# Tuning an antibody Fv against an ArsR/SmtB family transcription factor

The target, an ArsR/SmtB family transcription factor from Micrococcales (possibly one domain of it): MSTEVTARTSVLRALADPVRARVVEELAAGPQPAGELARRVGVSAPTMSKHLRTLLAAGLVVDARGEGDARLRVFRLDGGPVEEVRTWLDRVQAGWDEQLAAYRRHVELRTTTGADG

The starting Fv, with heavy chain (HC) and light chain (LC) each numbered sequentially: VH: EVQLQESGPSLVKPSQTLSLTCSVTGDSIAINDWSWIRKFPGNKLEYMGYIFFTGEIDYHPSLKSRISITRDTSKNQYYLQLNSVTTEDTATYYCARDDEGYWGQGTSVTVSS VL: DIVLTQSPATLSVTPGDSVSLSCRASQSVGSYLHWYQQKSHESPRLLIKYTDELASGIPSRFSGSGSGTDFTLSINSVETEDFGMYFCQQDLRMPLTFGGGTKLEIK

The two are predicted to dock like this:
Amino acid sequence: MSTEVTARTSVLRALADPVRARVVEELAAGPQPAGELARRVGVSAPTMSKHLRTLLAAGLVVDARGEGDARLRVFRLDGGPVEEVRTWLDRVQAGWDEQLAAYRRHVELRTTTGADG
Amino acid sequence: EVQLQESGPSLVKPSQTLSLTCSVTGDSIAINDWSWIRKFPGNKLEYMGYIFFTGEIDYHPSLKSRISITRDTSKNQYYLQLNSVTTEDTATYYCARDDEGYWGQGTSVTVSS
Amino acid sequence: DIVLTQSPATLSVTPGDSVSLSCRASQSVGSYLHWYQQKSHESPRLLIKYTDELASGIPSRFSGSGSGTDFTLSINSVETEDFGMYFCQQDLRMPLTFGGGTKLEIK
Repeated sequence: MSTEVTARTSVLRALADPVRARVVEELAAGPQPAGELARRVGVSAPTMSKHLRTLLAAGLVVDARGEGDARLRVFRLDGGPVEEVRTWLDRVQAGWDEQLAAYRRHVELRTTTGADG
Repeated sequence: EVQLQESGPSLVKPSQTLSLTCSVTGDSIAINDWSWIRKFPGNKLEYMGYIFFTGEIDYHPSLKSRISITRDTSKNQYYLQLNSVTTEDTATYYCARDDEGYWGQGTSVTVSS
Repeated sequence: DIVLTQSPATLSVTPGDSVSLSCRASQSVGSYLHWYQQKSHESPRLLIKYTDELASGIPSRFSGSGSGTDFTLSINSVETEDFGMYFCQQDLRMPLTFGGGTKLEIK
């Protein structure tokens, strides 16, 4: 199993939790410290810390410095892992489109030539 | 193996500040979350405060005006200060790493004149 | 504050009995309910996290169930080392709270 498949699975698993999905949605609007995320999502600080660690481990979230206060740690989305999942889905879709196109050509060839393949 | 140990005075006079140290071995305090919890006579447990791995701190609302939790990552220690203590602060005090249930042995503190 | 009410306050059993301890929350805590054991002169020990996940090193005779506001810790075939205090704890909402405890004692 390739490293890309394993990384993709980790990202999908991390996103499958309702709290982590809400965190990703909140961070889509901009970086936030852990305490603010806990308040916005509506969970306790320890519960938010657990979910942030899972998102950090999956590479979906990275920590950074807060604007205007270098001592304030904030979290932001890393778009790379999401882009990798999206690209994989595009490849799957392209494969389906090619299979459909091949099927159409096969059907059209039989109907236009009268040959029984 | 993660170990936590509380240290500090066993007797504090009313109106003074209770200061406790948690010494951590087998783990880095900079990468985990840490808390202070106390157990009153009669077996009542109370979370006092929580420090995120980020350094952010969250305190129990009833203690917020007189509690301080800090850490020193170079010593791998974190600290509790509780100001203006009364006899109602008499308890066994524990430091803990919440996510896997690692607790110190506890230190008994009596507040009396 | 979310109040956790444990019942019964004391449970007297004979080794080998199977028992259930109750924890009820004043409002929903989802699955964010944990169970601790504390024996005399020891620190609390985590038994169950997130309602039903057995903590590391805890014997399989312990199990948890429930959701929302009603939770149960079960001990299948109580052993002599199981006697002591049991606390539930929630970490969904601040302030974090513990139940008042159930004392499991020998009959």

All structures and binding outcomes here are computed predictions, not measurements.

## HC T54S + LC D91E

HC T54, in CDR-H2, rests against the target's R73 and F75, while the backbone of LC D91, in CDR-L3, hydrogen-bonds to the target's S44 and T47. Predicted affinity rises, and this variant becomes the baseline.

HC S54 keeps its neighbours and adds a backbone hydrogen bond to R73. LC E91 retains its backbone bonds and, being longer, reaches a salt bridge with target K50. Either mutation could account for the gain.

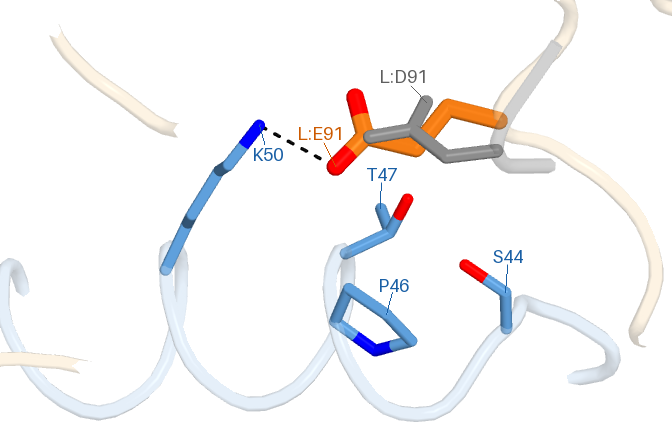
LC D91E beside target S44, P46, T47 and K50, with the old side chain gray, the new one orange and target residues blue. Throughout, dashed lines are the polar contacts of just the one model drawn; the text goes by what most predictions agree on, which may be fewer bonds.

## HC N32G + LC L96V

HC N32, in CDR-H1, hydrogen-bonds to target R53, and LC L96 lies against target P46. With both shortened, predicted affinity rises again, giving a new baseline.

HC G32 only grazes R53, but the backbone of HC I31 regains a hydrogen bond to it. LC V96 still meets P46, and HC Y50 gains contact with target A45 and S49. Smaller residues may let the loops settle closer.

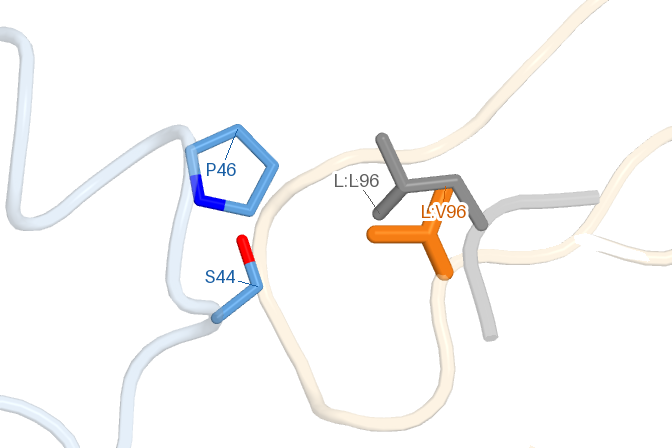
LC L96V near target S44 and P46.

## HC S54D + LC Y50E

HC S54 sits against target R73 and F75, and LC Y50, in CDR-L2, against target K50. Predicted affinity falls, so the baseline stands.

Neither new acid forms a salt bridge: HC D54 merely packs as serine did, and LC E50 has no lasting contact. Although LC E91 recovers its pairing with K50, the lost aromatic packing may matter more.

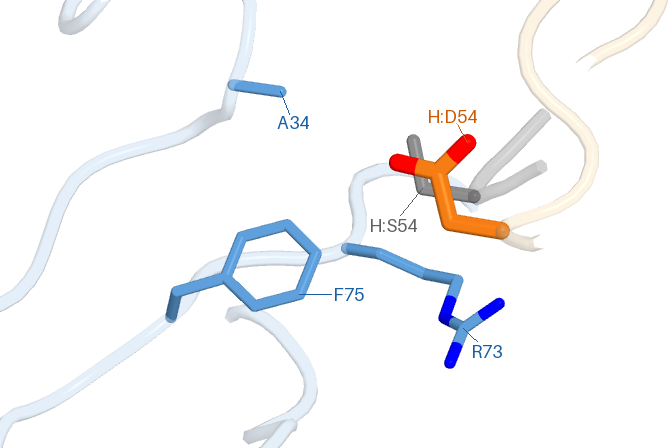
HC S54D with target A34, R73 and F75.

## HC F53W + LC R93S + LC M94W

HC F53, in CDR-H2, nestles among target S49, L52, R53, L56 and F75. LC R93 brushes target G42 and S44, and LC M94 leans on S44. The result is a steep fall in predicted affinity.

HC W53 gains R73 but leaves S49 and L52, suggesting that the indole fits this largely nonpolar patch poorly. LC S93 skims S44 and LC W94 extends to P46; either may share the blame.

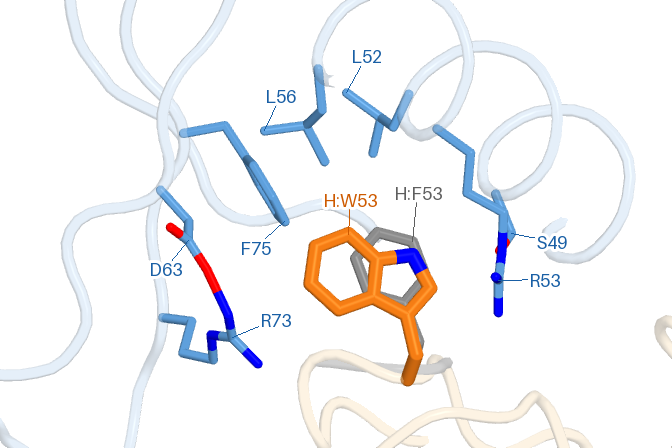
HC F53W among target S49, L52, R53, L56, R73 and F75.

## HC D99Y + LC L92I + LC R93K

HC D99, in CDR-H3, forms a salt bridge with target R53. LC L92 pairs backbone to backbone with target S44, and LC R93 makes only glancing contact. Predicted affinity holds about level, and the baseline is kept.

HC Y99 gives up the salt bridge, LC I92 preserves the backbone bond, and LC K93 bonds to the backbone of target G42. This salt bridge seems dispensable, unless the lysine compensates for it.

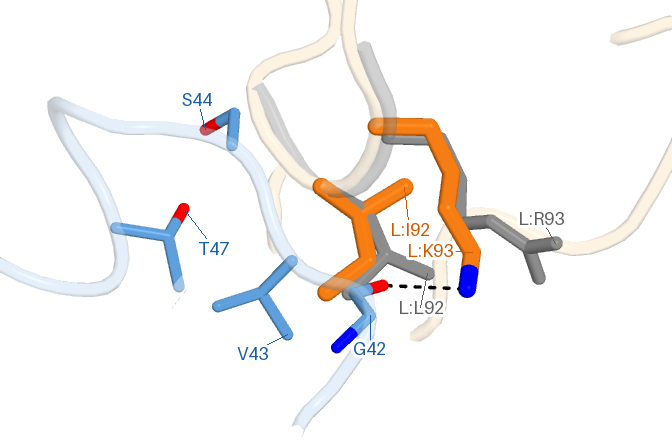
LC L92I + LC R93K beside target G42, V43, S44 and T47.

## HC D33N + LC Y50Q + LC E91L

HC D33, in CDR-H1, hydrogen-bonds to target S49 and forms a salt bridge with R53. LC Y50 touches target K50, and LC E91 contacts target S44, P46 and T47. Predicted affinity falls sharply, with no reliable binding arrangement.

Asparagine resembles aspartate in shape but lacks its charge, making the lost pairing with R53 a plausible cause, though not an isolated one.

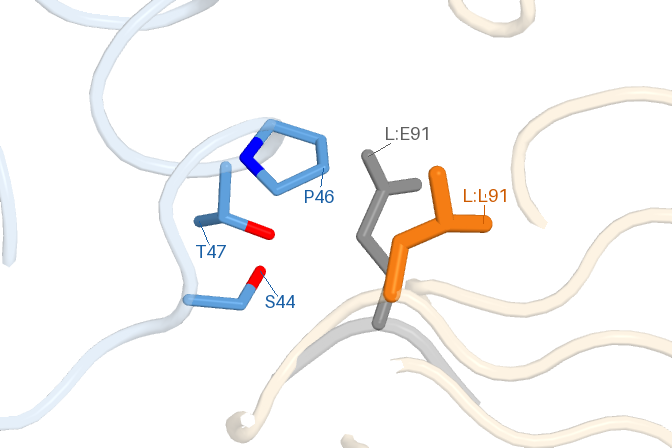
LC E91L near target S44, P46 and T47.

## HC F53P + LC L92M

HC F53 covers the patch around target L56 and F75, while LC L92 holds target S44 through its backbone. Here predicted affinity falls a long way.

LC M92 keeps that bond, but HC P53 scarcely reaches the target, and HC I31 loses its bond to R53. Proline probably leaves the patch uncovered and may also distort the loop.

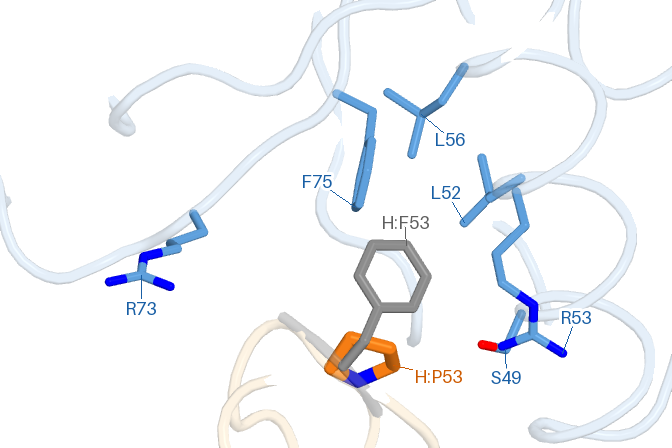
HC F53P with target S49, L52, R53, L56, R73 and F75.

## HC D33T + HC Y50E + HC F53R

HC D33 and HC F53 both engage target S49 and R53, and HC Y50, in CDR-H2, lies over target A45, P46 and S49. Predicted affinity falls heavily, and the complex cannot be placed with confidence.

An acid is removed from beside R53, a positive charge is brought near it, and two aromatic rings disappear. Any of these could be enough.

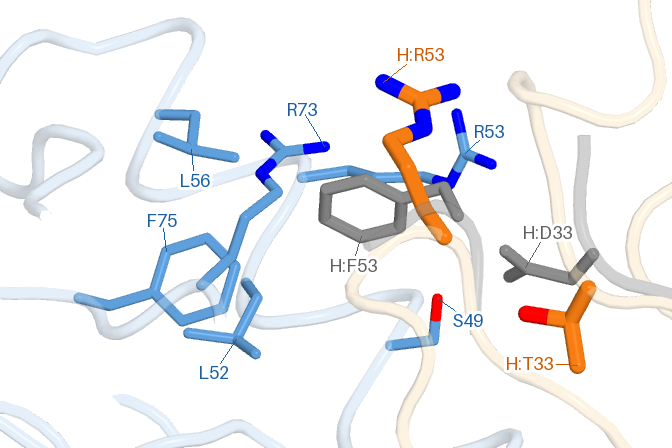
HC F53R + HC D33T laid onto the earlier design's pose, near target S49, R53, L56 and F75.

## LC Y50F + LC L92T

LC Y50 rests on target K50, and LC L92 shares a backbone hydrogen bond with target S44. A large fall in predicted affinity follows, and the Fv shifts on the target.

LC F50 touches K50 and H51, LC T92 loses the backbone bond, and HC D33 loses its salt bridge to R53. These losses fit the decline, but the contacts do not explain why such modest mutations move the binder.

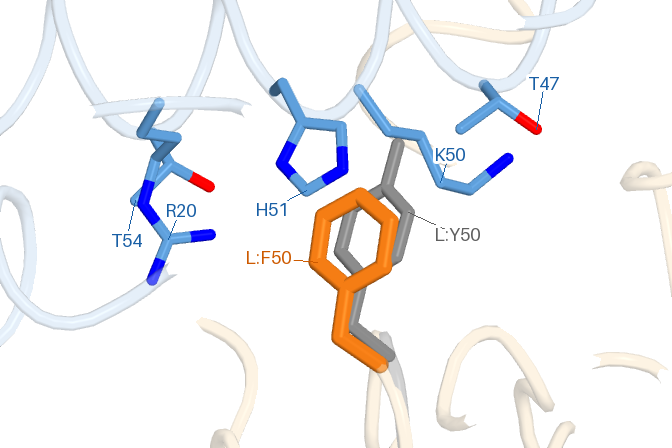
LC Y50F near target T47, K50, H51 and T54, with the old binder laid onto the new pose.

## HC D33F + HC E56L

HC D33 bonds to target S49 and R53, while HC E56, in CDR-H2, hydrogen-bonds to the backbone of target A34 and G35. Predicted affinity falls steeply, leaving no dependable model of the complex.

Neither nonpolar side chain can make those bonds, and phenylalanine may also crowd the helix carrying S49 and R53.

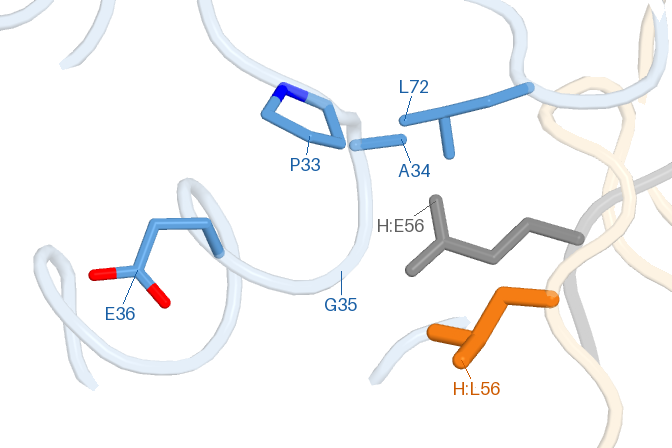
HC E56L beside target P33, A34, G35 and E36.

## LC Y32G + LC L92I

LC Y32, in CDR-L1, packs against target T47 and hydrogen-bonds to H51; LC L92 bonds to the backbone of target S44. The variant shows a large fall in predicted affinity.

LC G32 makes no persistent contact, while LC I92 keeps its bond. Because LC L92I was tolerated earlier, losing the tyrosine's ring and hydroxyl is the likelier cause.

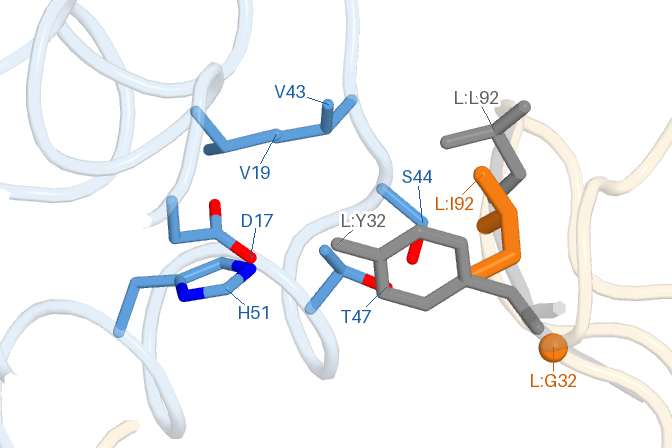
LC L92I + LC Y32G with target V43, S44, T47 and H51.

## HC D33V + LC R93K

HC D33 ties together target S49 and R53, whereas LC R93 just skims target G42 and S44. Predicted affinity falls drastically, and no convincing complex emerges.

LC R93K already appeared in a neutral variant, which points to HC D33V. Valine is close to aspartate in size but offers neither charge nor side-chain hydrogen bonds.

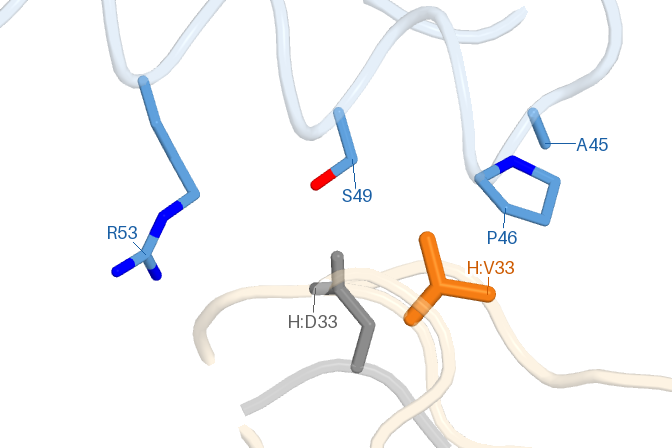
HC D33V near target A45, P46, S49 and R53.

## HC F53L + LC L92Y

HC F53 spans target S49, L52, R53, L56 and F75, and LC L92 meets target S44 through its backbone. Once more, predicted affinity falls far below the baseline.

LC Y92 retains the backbone bond, but HC L53 reaches only R53 and F75. Hydrophobicity alone seems insufficient here, although the bulkier LC residue could also contribute.

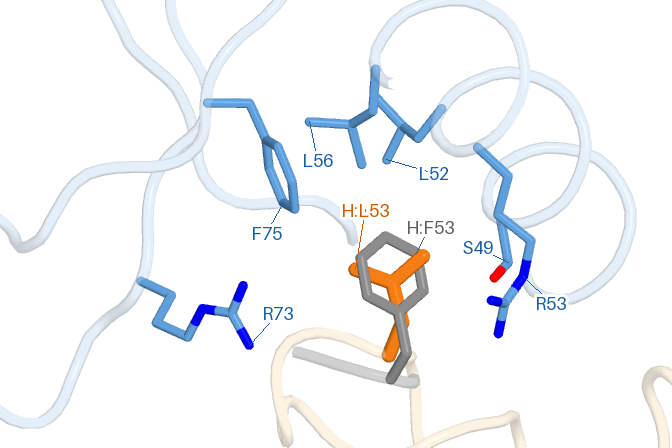
HC F53L among target S49, L52, R53, L56 and F75.

## HC I31F + HC F53P + LC M94E

The backbone of HC I31 bonds to target R53, HC F53 fills the adjoining patch, and LC M94 touches target S44. Predicted affinity falls.

HC F31 has no stable contact, and HC P53 makes only faint ones. However, LC E94 bonds to the backbone of target A45, and both HC D98 and LC E91 pair with target K50, perhaps explaining why this loss is milder than in the earlier proline variant.

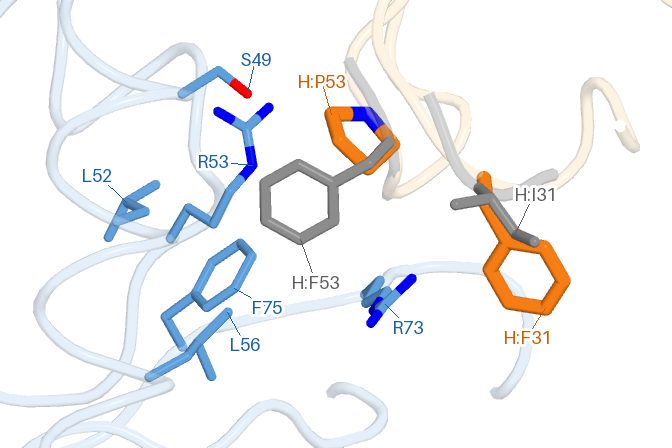
HC F53P + HC I31F beside target S49, R53, L56 and F75.

## LC Y50D + LC E91L

LC Y50 lies along target K50; LC E91 touches target P46 and bonds through its backbone to S44 and T47. Predicted affinity is essentially unchanged, so the baseline stays.

LC D50 forms the salt bridge with K50 that glutamate missed, plausibly replacing the ring's contribution. LC L91 preserves the old contacts, as backbone bonds need no particular side chain.

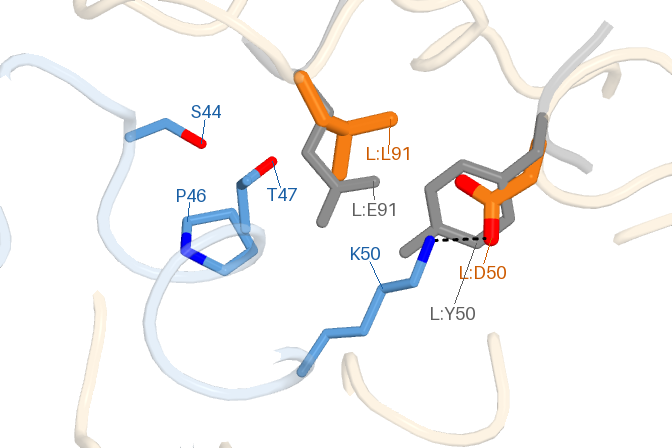
LC E91L + LC Y50D with target S44, P46, T47 and K50.

## HC E56D + HC D58E + HC D98W

HC E56 bonds to the backbone of target A34 and G35, HC D58 touches target A45, and HC D98, in CDR-H3, barely reaches target P46. Predicted affinity rises, and the variant takes over as baseline.

The shorter HC D56 packs against A34 and G35 while still bonding to G35. The longer HC E58 adds a hydrogen bond to the A45 backbone, and HC W98 packs against P46, proline being a good partner for aromatic rings. All three may help.

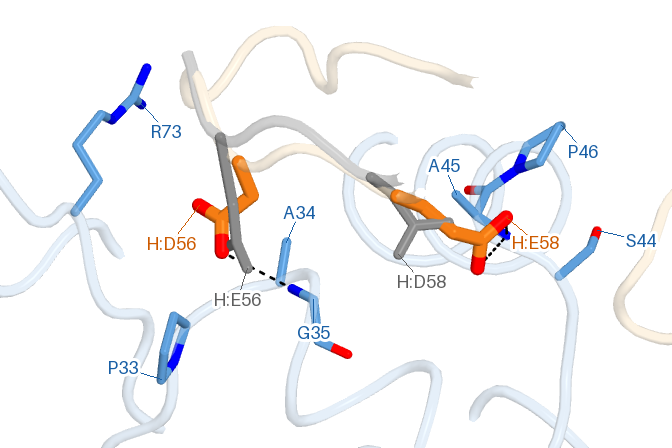
HC E56D + HC D58E near target P33, A34, G35, A45 and P46.

## HC F53G + LC E91L

In this baseline, HC F53 contacts target R53, L56 and F75, and the LC E91 backbone bonds to target S44 and T47. Predicted affinity falls.

LC L91 keeps those bonds, but HC G53 has no steady contact, and HC I31 again releases R53. The missing phenyl ring is the probable cause.

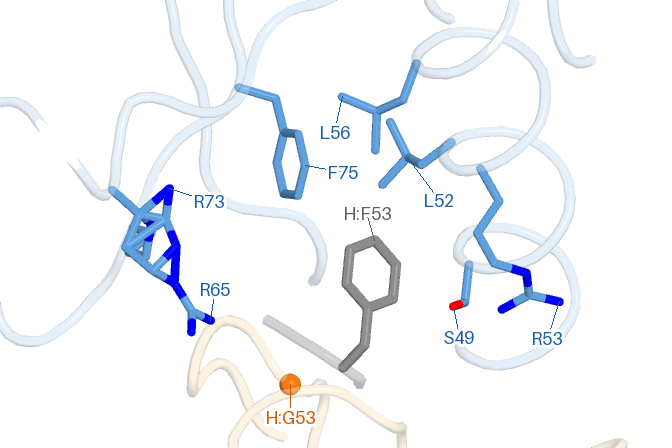
HC F53G with target S49, L52, R53, L56 and F75.

## HC F52W + HC E58D

HC F52, in CDR-H2, sits among target A34, G35, A45, M48 and S49, and HC E58 bonds to the A45 backbone. This pair also brings a fall in predicted affinity.

HC W52 trades G35 for A38, while HC D58 still touches A45 but loses the hydrogen bond. The shorter acid, the larger ring or both may be responsible.

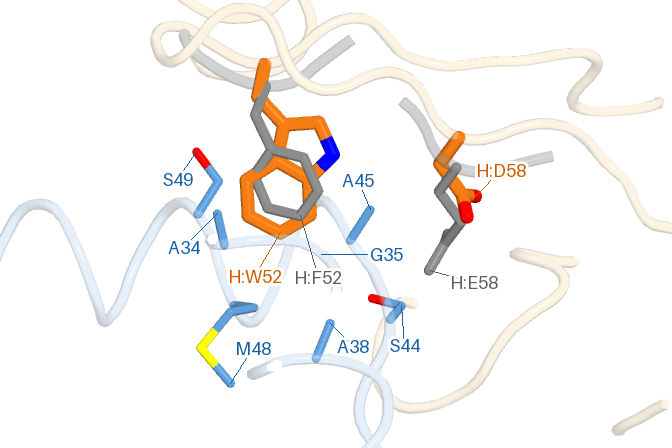
HC F52W + HC E58D beside target A34, G35, A38, A45, M48 and S49.

## The resulting design

The best design carries HC N32G + T54S + E56D + D58E + D98W and LC D91E + L96V. Its modelled interface is confident, and its predicted affinity is far above the starting Fv's.

Its sequence: VH: EVQLQESGPSLVKPSQTLSLTCSVTGDSIAIGDWSWIRKFPGNKLEYMGYIFFSGDIEYHPSLKSRISITRDTSKNQYYLQLNSVTTEDTATYYCARWDEGYWGQGTSVTVSS VL: DIVLTQSPATLSVTPGDSVSLSCRASQSVGSYLHWYQQKSHESPRLLIKYTDELASGIPSRFSGSGSGTDFTLSINSVETEDFGMYFCQQELRMPVTFGGGTKLEIK

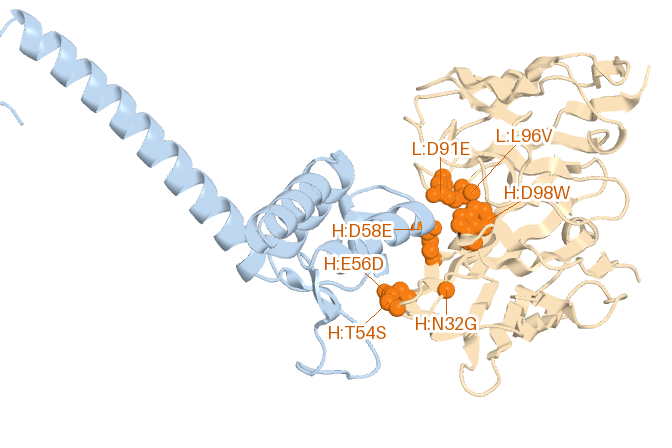
The final complex, with the target pale blue, the binder pale orange and side chains that differ from the start as orange spheres.

## What the target wants from a binder

The predictions favor aspartate at HC 33, facing target S49 and R53, and phenylalanine at HC 53, covering target R53, L56 and F75. Every variant replacing either loses predicted affinity, though always alongside other mutations. Tyrosine at LC 32 likewise suits target T47 and H51.

Around target A34, G35, A45 and P46, the models favor aromatic packing from HC Y50, F52 and W98, with HC D56 and E58 sized to reach the target's backbone. Small residues at HC 32, HC 54 and LC 96 accompany the predicted gains. Target K50 accepts tyrosine or aspartate at LC 50, while LC 91 and 92 work mainly through backbone bonds to target S44 and, for LC 91, T47.

The predictions argue against neutralizing HC 33, resizing the ring at HC 53, stripping LC 32 of its side chain, or assuming that any acid placed near a basic residue will pair with it.